The starting design is a 116-residue nanobody (VHH) set against a DUF98 domain-containing protein from Alteromonas. Every structure here is modeled, and every verdict on binding is a prediction drawn from those models, not a measurement.

Target sequence: MEPYYCKTENEQTLFRKDGFVKGWSIPQRGMEKQLPMEEVPPFLRTLLVTDGTVTKSLEAYFWEPVTVVPIDQGLRKAEYDVPWLKVSSGEDVLTREVKLQGANSHSVYATAFSIIRPKIIPAFFRQRLLRGEIGIGMLIRDSGMESYREVLEIGLERFPSFHYDENSNRIEKIKVLFRTYRIVLGGEAAILITERFPKALFE

Starting nanobody: EVQLVESGGGQVETGGSLRLSCQASGSTGSIYRMAWFRQRPGKEREFVATISMFGSSTTYGSSVKGRFTISRDNAKSTVYLQMNSLKPEDTAVYYCYAIARYADSWGQGTQVTVSS

Computed backbone of the complex, before any changes:
Amino acid sequence: MEPYYCKTENEQTLFRKDGFVKGWSIPQRGMEKQLPMEEVPPFLRTLLVTDGTVTKSLEAYFWEPVTVVPIDQGLRKAEYDVPWLKVSSGEDVLTREVKLQGANSHSVYATAFSIIRPKIIPAFFRQRLLRGEIGIGMLIRDSGMESYREVLEIGLERFPSFHYDENSNRIEKIKVLFRTYRIVLGGEAAILITERFPKALFE
Amino acid sequence: EVQLVESGGGQVETGGSLRLSCQASGSTGSIYRMAWFRQRPGKEREFVATISMFGSSTTYGSSVKGRFTISRDNAKSTVYLQMNSLKPEDTAVYYCYAIARYADSWGQGTQVTVSS
């Protein structure tokens, strides 16, 4: 589990300081210089701040159905405290990775990595989630629990591409815009999600 | 930082089998993916196979698909490459590769030689 998730919770949420308006900038991981919001593709600016579903927004923008394709998931012990999720080191967490892929083009429009507290999930849904029978979207939709999202961070980073073939001499890293948010479920921080959007696809 | 040590290379006859191992140590919790690459004599390094953290997703280069299998043992932090139906064209130095979000790590390589 990456050291990134060891971050201390800020006293204010990102959305309560100022809006995403002209003159703002966001962090570039590994650099002191920030990225001006003017350099973020306009549609990505909306994706980074939306409370709505990213999948539907991608479908509308790219004009094709978008599917959630599982990459991997598994139960593991947290190697560090995860303050954003109120997880202590050694606590069981479920990690899950998916890609959001165009059904017709097969383009990968986004990836998502999730850290899930299984003990917060109601037992019926928890068992199915652990067996891989349902995803997070179905859990939220079908559980009937009150939920809301809190965006904790956005920025630019370099992230491994899913495109490679036998002519590749390494796995290339590409520029992505990311956001990290948590889902509060029934008053408990339950799910921490990092979504990544290849910048070049939206330019 | 992640350190990678390959083992299991050697000489084998055409049609034979070998199993390569790659043991990871250090900051292994930062690893996003493990992979095998190879460099054949006089050629550029090329992709062989990759495996996800829990082993649910694997991908193979077209020249090895159906003959090679990548797998992992999470308890030992070890990734394997089972190579069956070996051909002289498979002669190469095989490199283990670990992808972390901020840095890549390569092993030193292990030689595989397939004789006629």
């Amino acid at each position: 589990m990456e050291p990134y998730y060891c971050k201390t919770e800020n006293e204010q949420t990102l959305f309560r300081k100022d809006g995403f308006v002209k003159g703002w900038s966001i962090p570039q991981r590994g650099m002191e210089k920030q990225l001006p919001m003017e350099e973020v593709p306009p549609f990505l600016r909306t994706l980074l701040v939306t409370d709505g579903t990213v999948t539907k927004s991608l479908e509308a923008y790219f004009w094709e159905p978008v599917t959630v394709v599982p990459i991997d998931q598994g139960l593991r012990k947290a190697e560090y405290d995860v303050p954003w999720l109120k997880v202590s080191s050694g606590e069981d967490v479920l990690t899950r990775e998916v890609k959001l892929q165009g059904a017709n083009s097969h383009s990968v429009y986004a990836t998502a990595f999730s850290i899930i507290r299984p003990k917060i999930i109601p037992a019926f849904f928890r068992q199915r989630l652990l067996r891989g029978e349902i995803g997070i979207g179905m859990l939220i939709r079908d559980s009937g629990m009150e939920s809301y999202r809190e965006v904790l961070e956005i920025g630019l980073e370099r992230f491994p591409s899913f495109h490679y073939d036998e002519n590749s001499n390494r796995i290339e890293k590409i520029k992505v815009l990311f956001r990290t948010y948590r889902i509060v479920l029934g008053g408990e921080a339950a799910i921490l999600i990092t979504e990544r959007f290849p910048k070049a696809l939206f330019e | 930082e992640v350190q990678l040590v390959e083992s299991g290379g050697g000489q084998v006859e055409t049609g034979g089998s070998l199993r390569l191992s790659c043991q990871a140590s250090g900051s292994t919790g930062s690893i996003y993916r493990m992979a095998w690459f190879r460099q054949r004599p006089g050629k550029e390094r090329e992709f062989v196979a990759t495996i996800s953290m829990f082993g649910s997703s694997t991908t193979y280069g077209s020249s090895v698909k159906g003959r090679f299998t990548i797998s992992r043992d999470n308890a030992k932090s070890t990734v394997y490459l089972q190579m069956n139906s070996l051909k002289p064209e498979d002669t190469a130095v095989y490199y283990c590769y670990a992808i972390a979000r901020y840095a890549d790590s390569w092993g030193q390589g292990t030689q595989v030689t397939v004789s006629s």

Numbering runs sequentially along each chain, not by an antibody scheme. The binder's CDR2 gathers around target D72, while Y32 in CDR1 lies against target E97, F159 and P160. CDR3 reaches target I171 and K173 and the charged patch of E2, R29 and E157. Framework residues F37, F47 and S62 meet the target loop running from Y164 to R170. Each step swaps binder residues in the best design so far.

The first step makes I99G and A100D in CDR3. I99 rests against target P160, I171 and K173, and the backbone of A100 hydrogen-bonds to that lysine. In the model, the pair seems to hurt binding. Neither new residue keeps a steady contact, and the pose shifts. Glycine may leave the nonpolar patch uncovered, though the aspartate could share the blame.

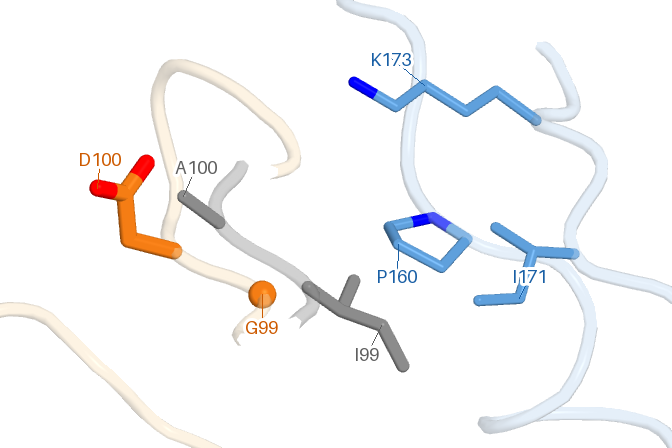
I99G and A100D beside target P160, I171 and K173, with old side chains gray, new ones orange and target residues blue. Here and below, any dashes link polar atoms that lie close in one sampled model; some don't hold up in repeat predictions, and the text doesn't count them.

Next come T50L and F54Y in CDR2. T50 touches target Y164, and F54 lies along target D72, Q73, G74 and R76. The variant is predicted to be neither tighter nor looser, and is set aside. L50 has no steady partner, while Y54 stays by target D72 and R76 and adds T95, so gains and losses may cancel.

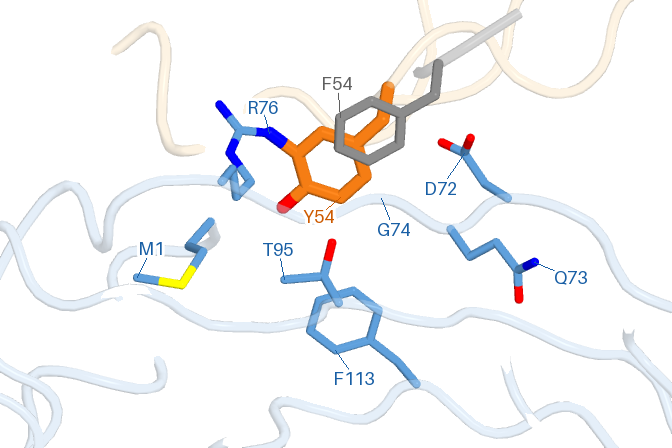
F54Y among target D72, Q73, G74, R76 and T95.

G55R and R101N follow. G55 only grazes target D72. R101, in CDR3, forms salt bridges with target E2 and E157 and a backbone hydrogen bond to K173, but sits near the like charges of target R29 and R196. The predicted advantage goes to the best design so far, by a wide margin. The variant cannot be placed reliably; crowding at binder position 55 is one possible cause.

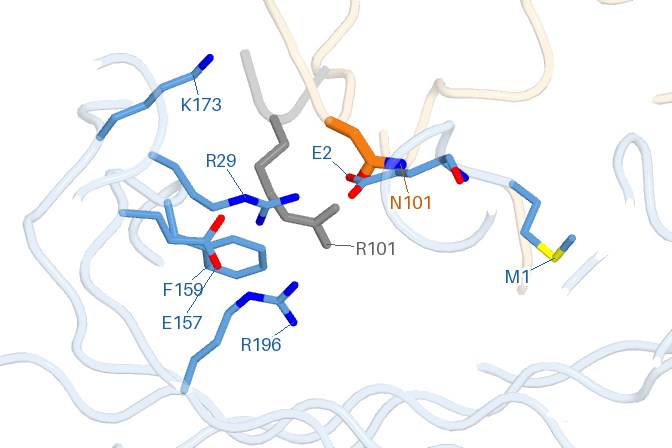
R101N laid onto the earlier pose, near target E2, R29, E157 and K173.

M53S and R101Q alter a CDR2 methionine that leans on target R76, and the same salt-bridging arginine. These swaps seem not to matter for predicted binding and are not kept. S53 just brushes target D72, and Q101 lies against target P3 and R29. The arginine's salt bridges look dispensable, perhaps because nearby positive charge offsets them.

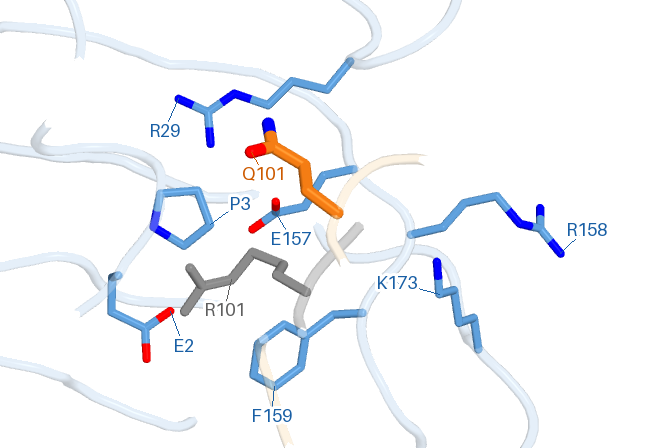
R101Q near target E2, P3, R29 and E157.

The next step combines S57A, I99R and A103K. S57 contacts target I71, I99 covers target P160, I171 and K173, and A103 skims that lysine. The modeled result is likely a far looser binder, with no dependable pose. Two new positive charges beside target K173 may be repelled.

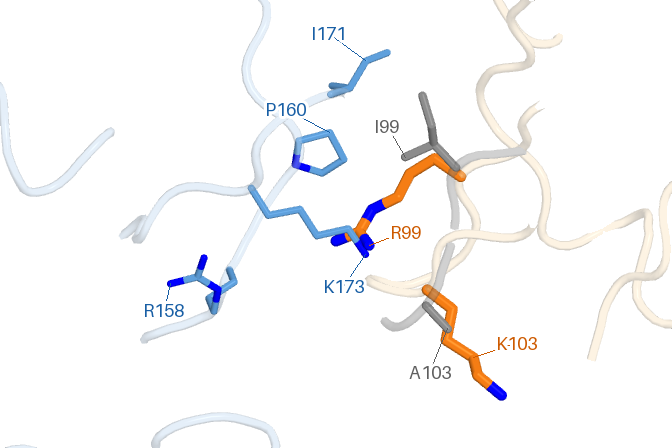
I99R and A103K laid onto the earlier pose, near target P160, I171 and K173.

R33I, S52I and I99Q touch all three CDRs. R33 lightly meets target I71, F162 and Y164, S52 hydrogen-bonds to target D72, and I99 sits by target P160. The prediction strongly favors the best design so far, and the variant's placement is uncertain. Losing a hydroxyl beside an aspartate and putting an amide on a nonpolar patch could both cost something.

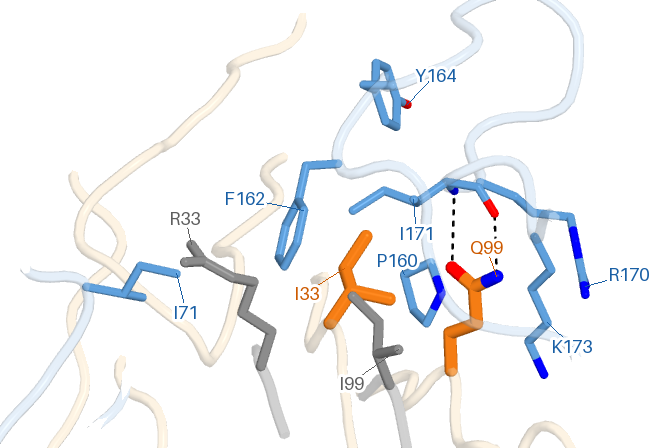
I99Q and R33I near target I71, P160, Y164 and I171.

S57R and R101L replace the serine against target I71 and the arginine paired with target E2 and E157. Together they seem to hurt predicted binding badly, and no trustworthy arrangement emerges. Since glutamine was tolerated at binder position 101, the bulky R57 is a reasonable suspect, though it is not tested alone.

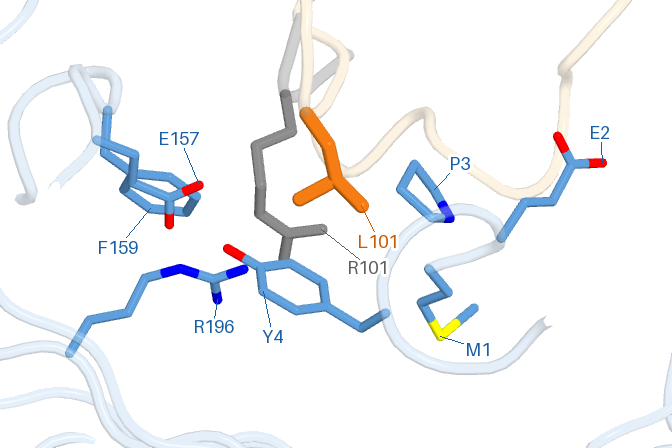
R101L near target E2, Y4, E157 and F159.

Then come G29E, R33T and S57T. G29, in CDR1, shares a backbone hydrogen bond with target M1, while R33 and S57 both border target I71. The variant is predicted to bind far more loosely. With no reliable pose, there are no contacts to say which swap is responsible.

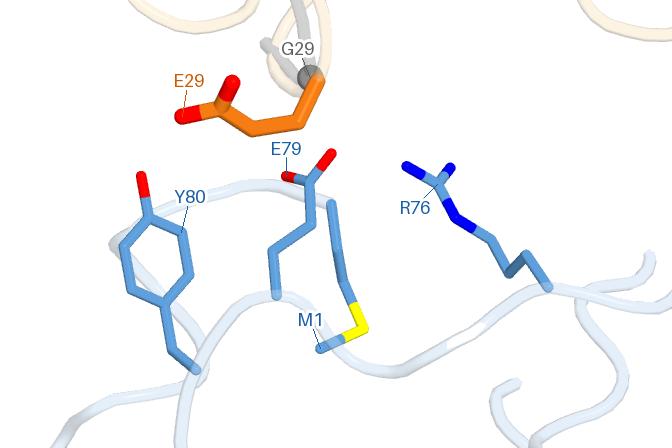
G29E laid onto the earlier pose, near target M1, R76, E79 and Y80.

T50D and S57G change the CDR2 residues that meet target Y164 and I71, respectively. The computed comparison is a tie, so neither is carried forward. D50 hydrogen-bonds to target Y164, and G57 keeps only faint contact with target I71 and D72. The serine side chain at binder position 57 appears expendable.

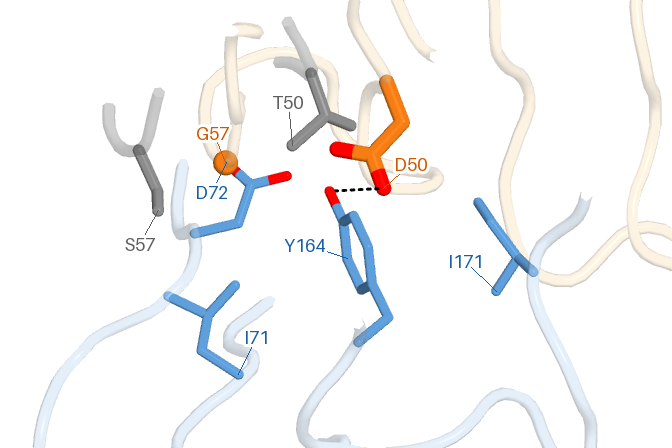
T50D and S57G beside target I71, D72 and Y164.

S56R and R101M are next. S56 hydrogen-bonds to target D72 through both backbone and side chain, and R101 has its salt bridges to target E2 and E157. The modeled swaps seem to hurt binding. The pose shifts, with M101 against target Y4, F113 and R196. R56 touches target D72 but loses both hydrogen bonds, suggesting that opposite charge is no substitute for fit.

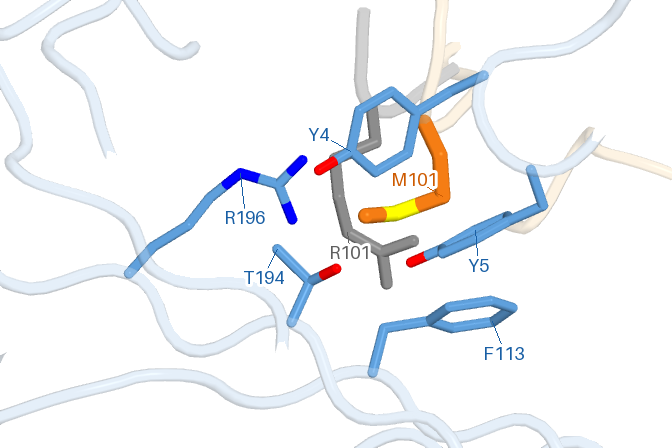
R101M near target Y4, F113 and R196, with the old binder laid onto the new pose.

G29Y and F54Y replace the glycine bonded to target M1 and the ring lying between target D72 and R76. The binder is expected to be about as tight as before, and the starting design stays. The pose shifts: Y29 meets target E2, and Y54 joins target Y4, Y5 and F113. That aromatic cluster should suit tyrosine, but lost contacts, including the bond to target M1, may offset it.

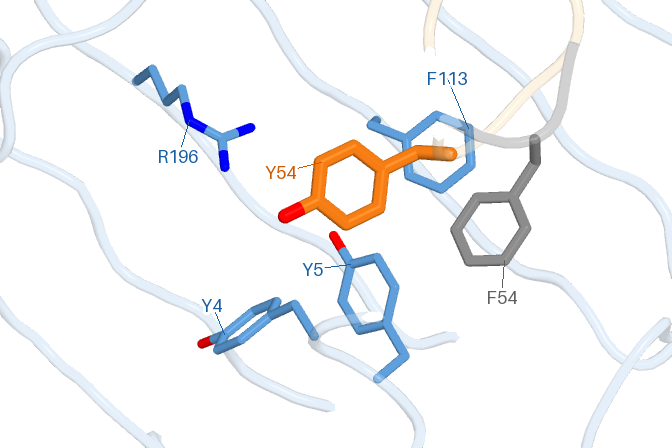
F54Y near target Y4, Y5 and F113, with the old binder laid onto the new pose.

F54K and R101H alter the ring beside target R76 and the arginine beside target E2 and E157. The best design so far holds a large predicted advantage, and the variant finds no convincing pose. Lysine gives up the aromatic surface and may be repelled by target R76, although the histidine's part is unknown.

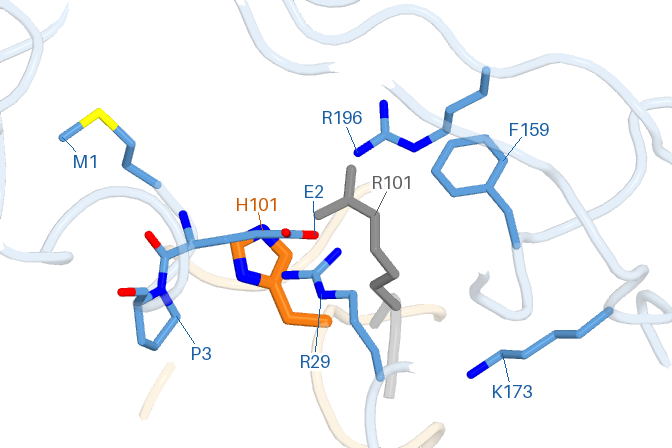
R101H laid onto the earlier pose, near target E2, R29 and K173.

R33Y, I99L and R101E follow. R33 skims target F162 and Y164, I99 covers target P160 and I171, and R101 sits among the target's mixed charges. The trio seems to hurt predicted binding greatly, leaving the placement unresolved. Every variant that changes R33 has now fared poorly, but always alongside other swaps, so the cause stays open.

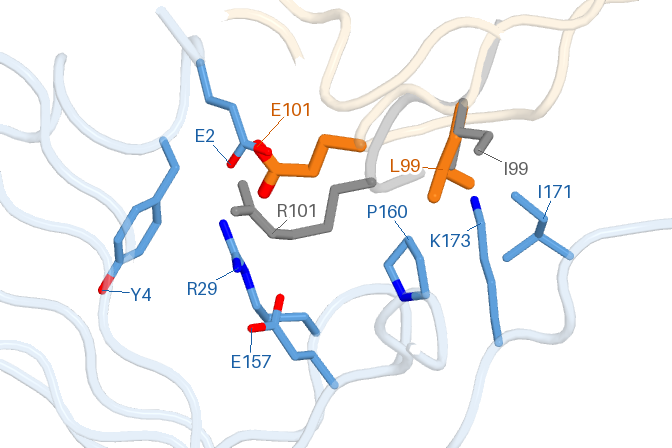
R101E and I99L laid onto the earlier pose, near target E2, R29, P160 and I171.

G55K and A103D change residues that only graze target D72 and K173, respectively. The modeled binder is likely much looser and has no dependable pose. Both swaps look complementary in charge, but as with G55R, the CDR2 turn may need glycine's small size or backbone freedom.

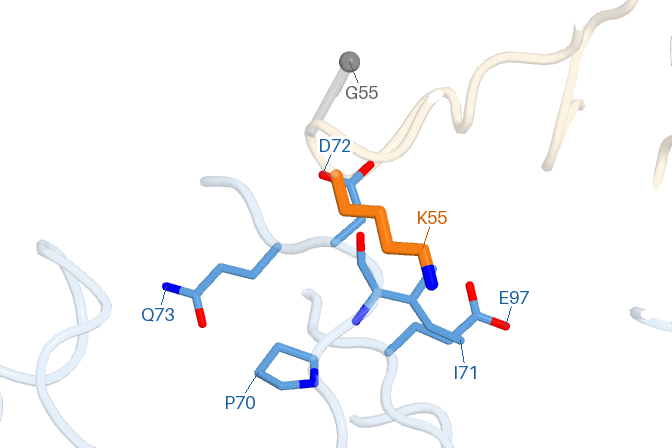
G55K laid onto the earlier pose, near target I71, D72 and Q73.

Now F54Y is paired with I99V. F54 lies along target D72 through R76, and I99 rests on target P160, I171 and K173. The predicted advantage goes to the variant, which becomes the best design so far. V99 keeps all three partners, and Y54 settles against target Y4, Y5 and F113. Binder Y32 trades its hydrogen bond from target E97 to E157, and binder R33 gains one to target Y164. F54Y only tied in other pairings, so the smaller valine may help it fit, but neither swap is isolated.

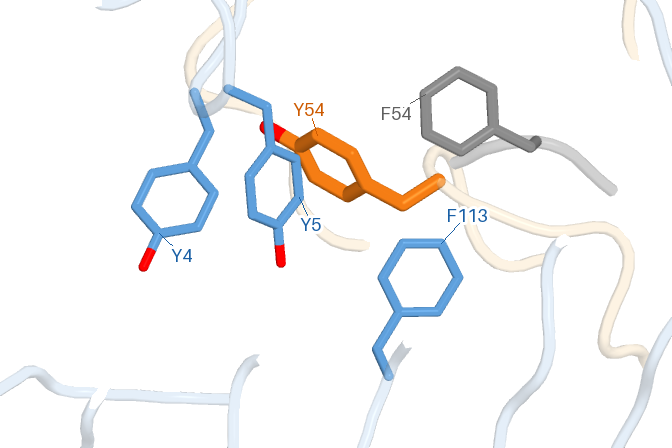
F54Y against target Y4, Y5 and F113, with the old binder laid onto the new pose.

On this new background come S56G, S57A and R101E. S56 hydrogen-bonds twice to target D72, and S57 brushes target I71, D72 and E97. R101 now lies against target R29, a like charge, without its earlier salt bridges. The swaps seem to help predicted binding, and all three are kept. G56 retains the backbone bond to target D72, A57 nestles against that aspartate, and E101 forms a salt bridge with target R29. Turning repulsion into attraction plausibly contributes. S57A and R101E each appeared in much poorer variants earlier, so background and accompanying swaps evidently matter.

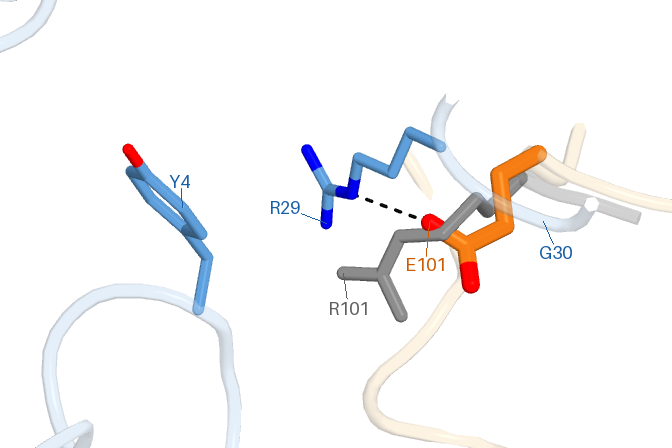
R101E beside target Y4, R29 and G30.

T28I and T59F change a CDR1 residue that skims target M1 and a CDR2 residue with no steady contact. They likely make a tighter binder in the model, and both are carried forward. I28 only brushes target M1, and F59 only brushes target I71, which hardly explains the gain. The effect may be indirect, since binder G29 regains its backbone bond to target M1 and binder Y102 now touches that methionine.

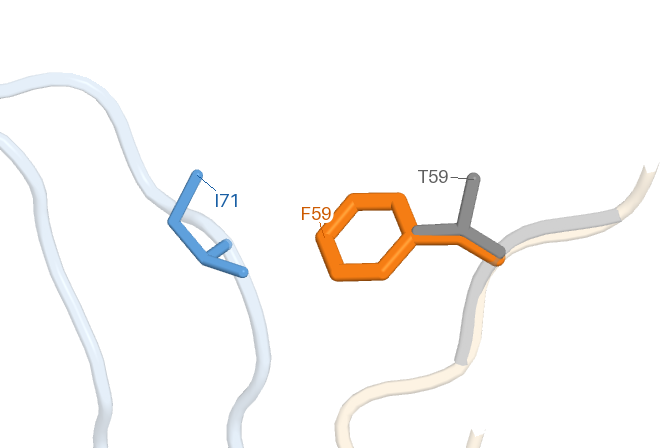
T59F beside target I71.

The best design overall carries T28I, F54Y, S56G, S57A, T59F, I99V and R101E. It is predicted to bind far better than the start, and its interface is modeled with confidence.

Final nanobody: EVQLVESGGGQVETGGSLRLSCQASGSIGSIYRMAWFRQRPGKEREFVATISMYGGATFYGSSVKGRFTISRDNAKSTVYLQMNSLKPEDTAVYYCYAVAEYADSWGQGTQVTVSS

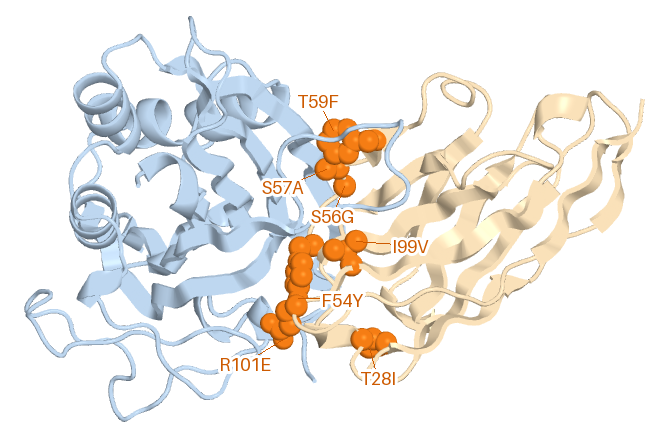
The final complex, with the target pale blue, the binder pale orange and side chains that differ from the start as orange spheres.

For this target, the predictions favor aromatic and compact nonpolar side chains at the main contacts. Binder Y54 meets target P3, Y5, Y80 and F113, binder Y32 covers target F159 and P160 while hydrogen-bonding to E157, and binder V99 rests on target P160, I171 and K173. Binder F37, F47 and Y97 hold the target stretch from Y164 to I171. Near target D72, the models favor small residues at binder positions 55 to 57, with a backbone hydrogen bond from 56. Binder G29 and A100 add backbone bonds to target M1 and K173. Charges are best matched to their partners in the current pose: binder E101 with target R29, binder D104 with target K173, and binder R72 with target E79.

The predictions disfavor long positive side chains at binder positions 54 to 57, glycine or polar residues at 99, and replacing R33. Each of these warnings comes from combined swaps, so none convicts a single residue.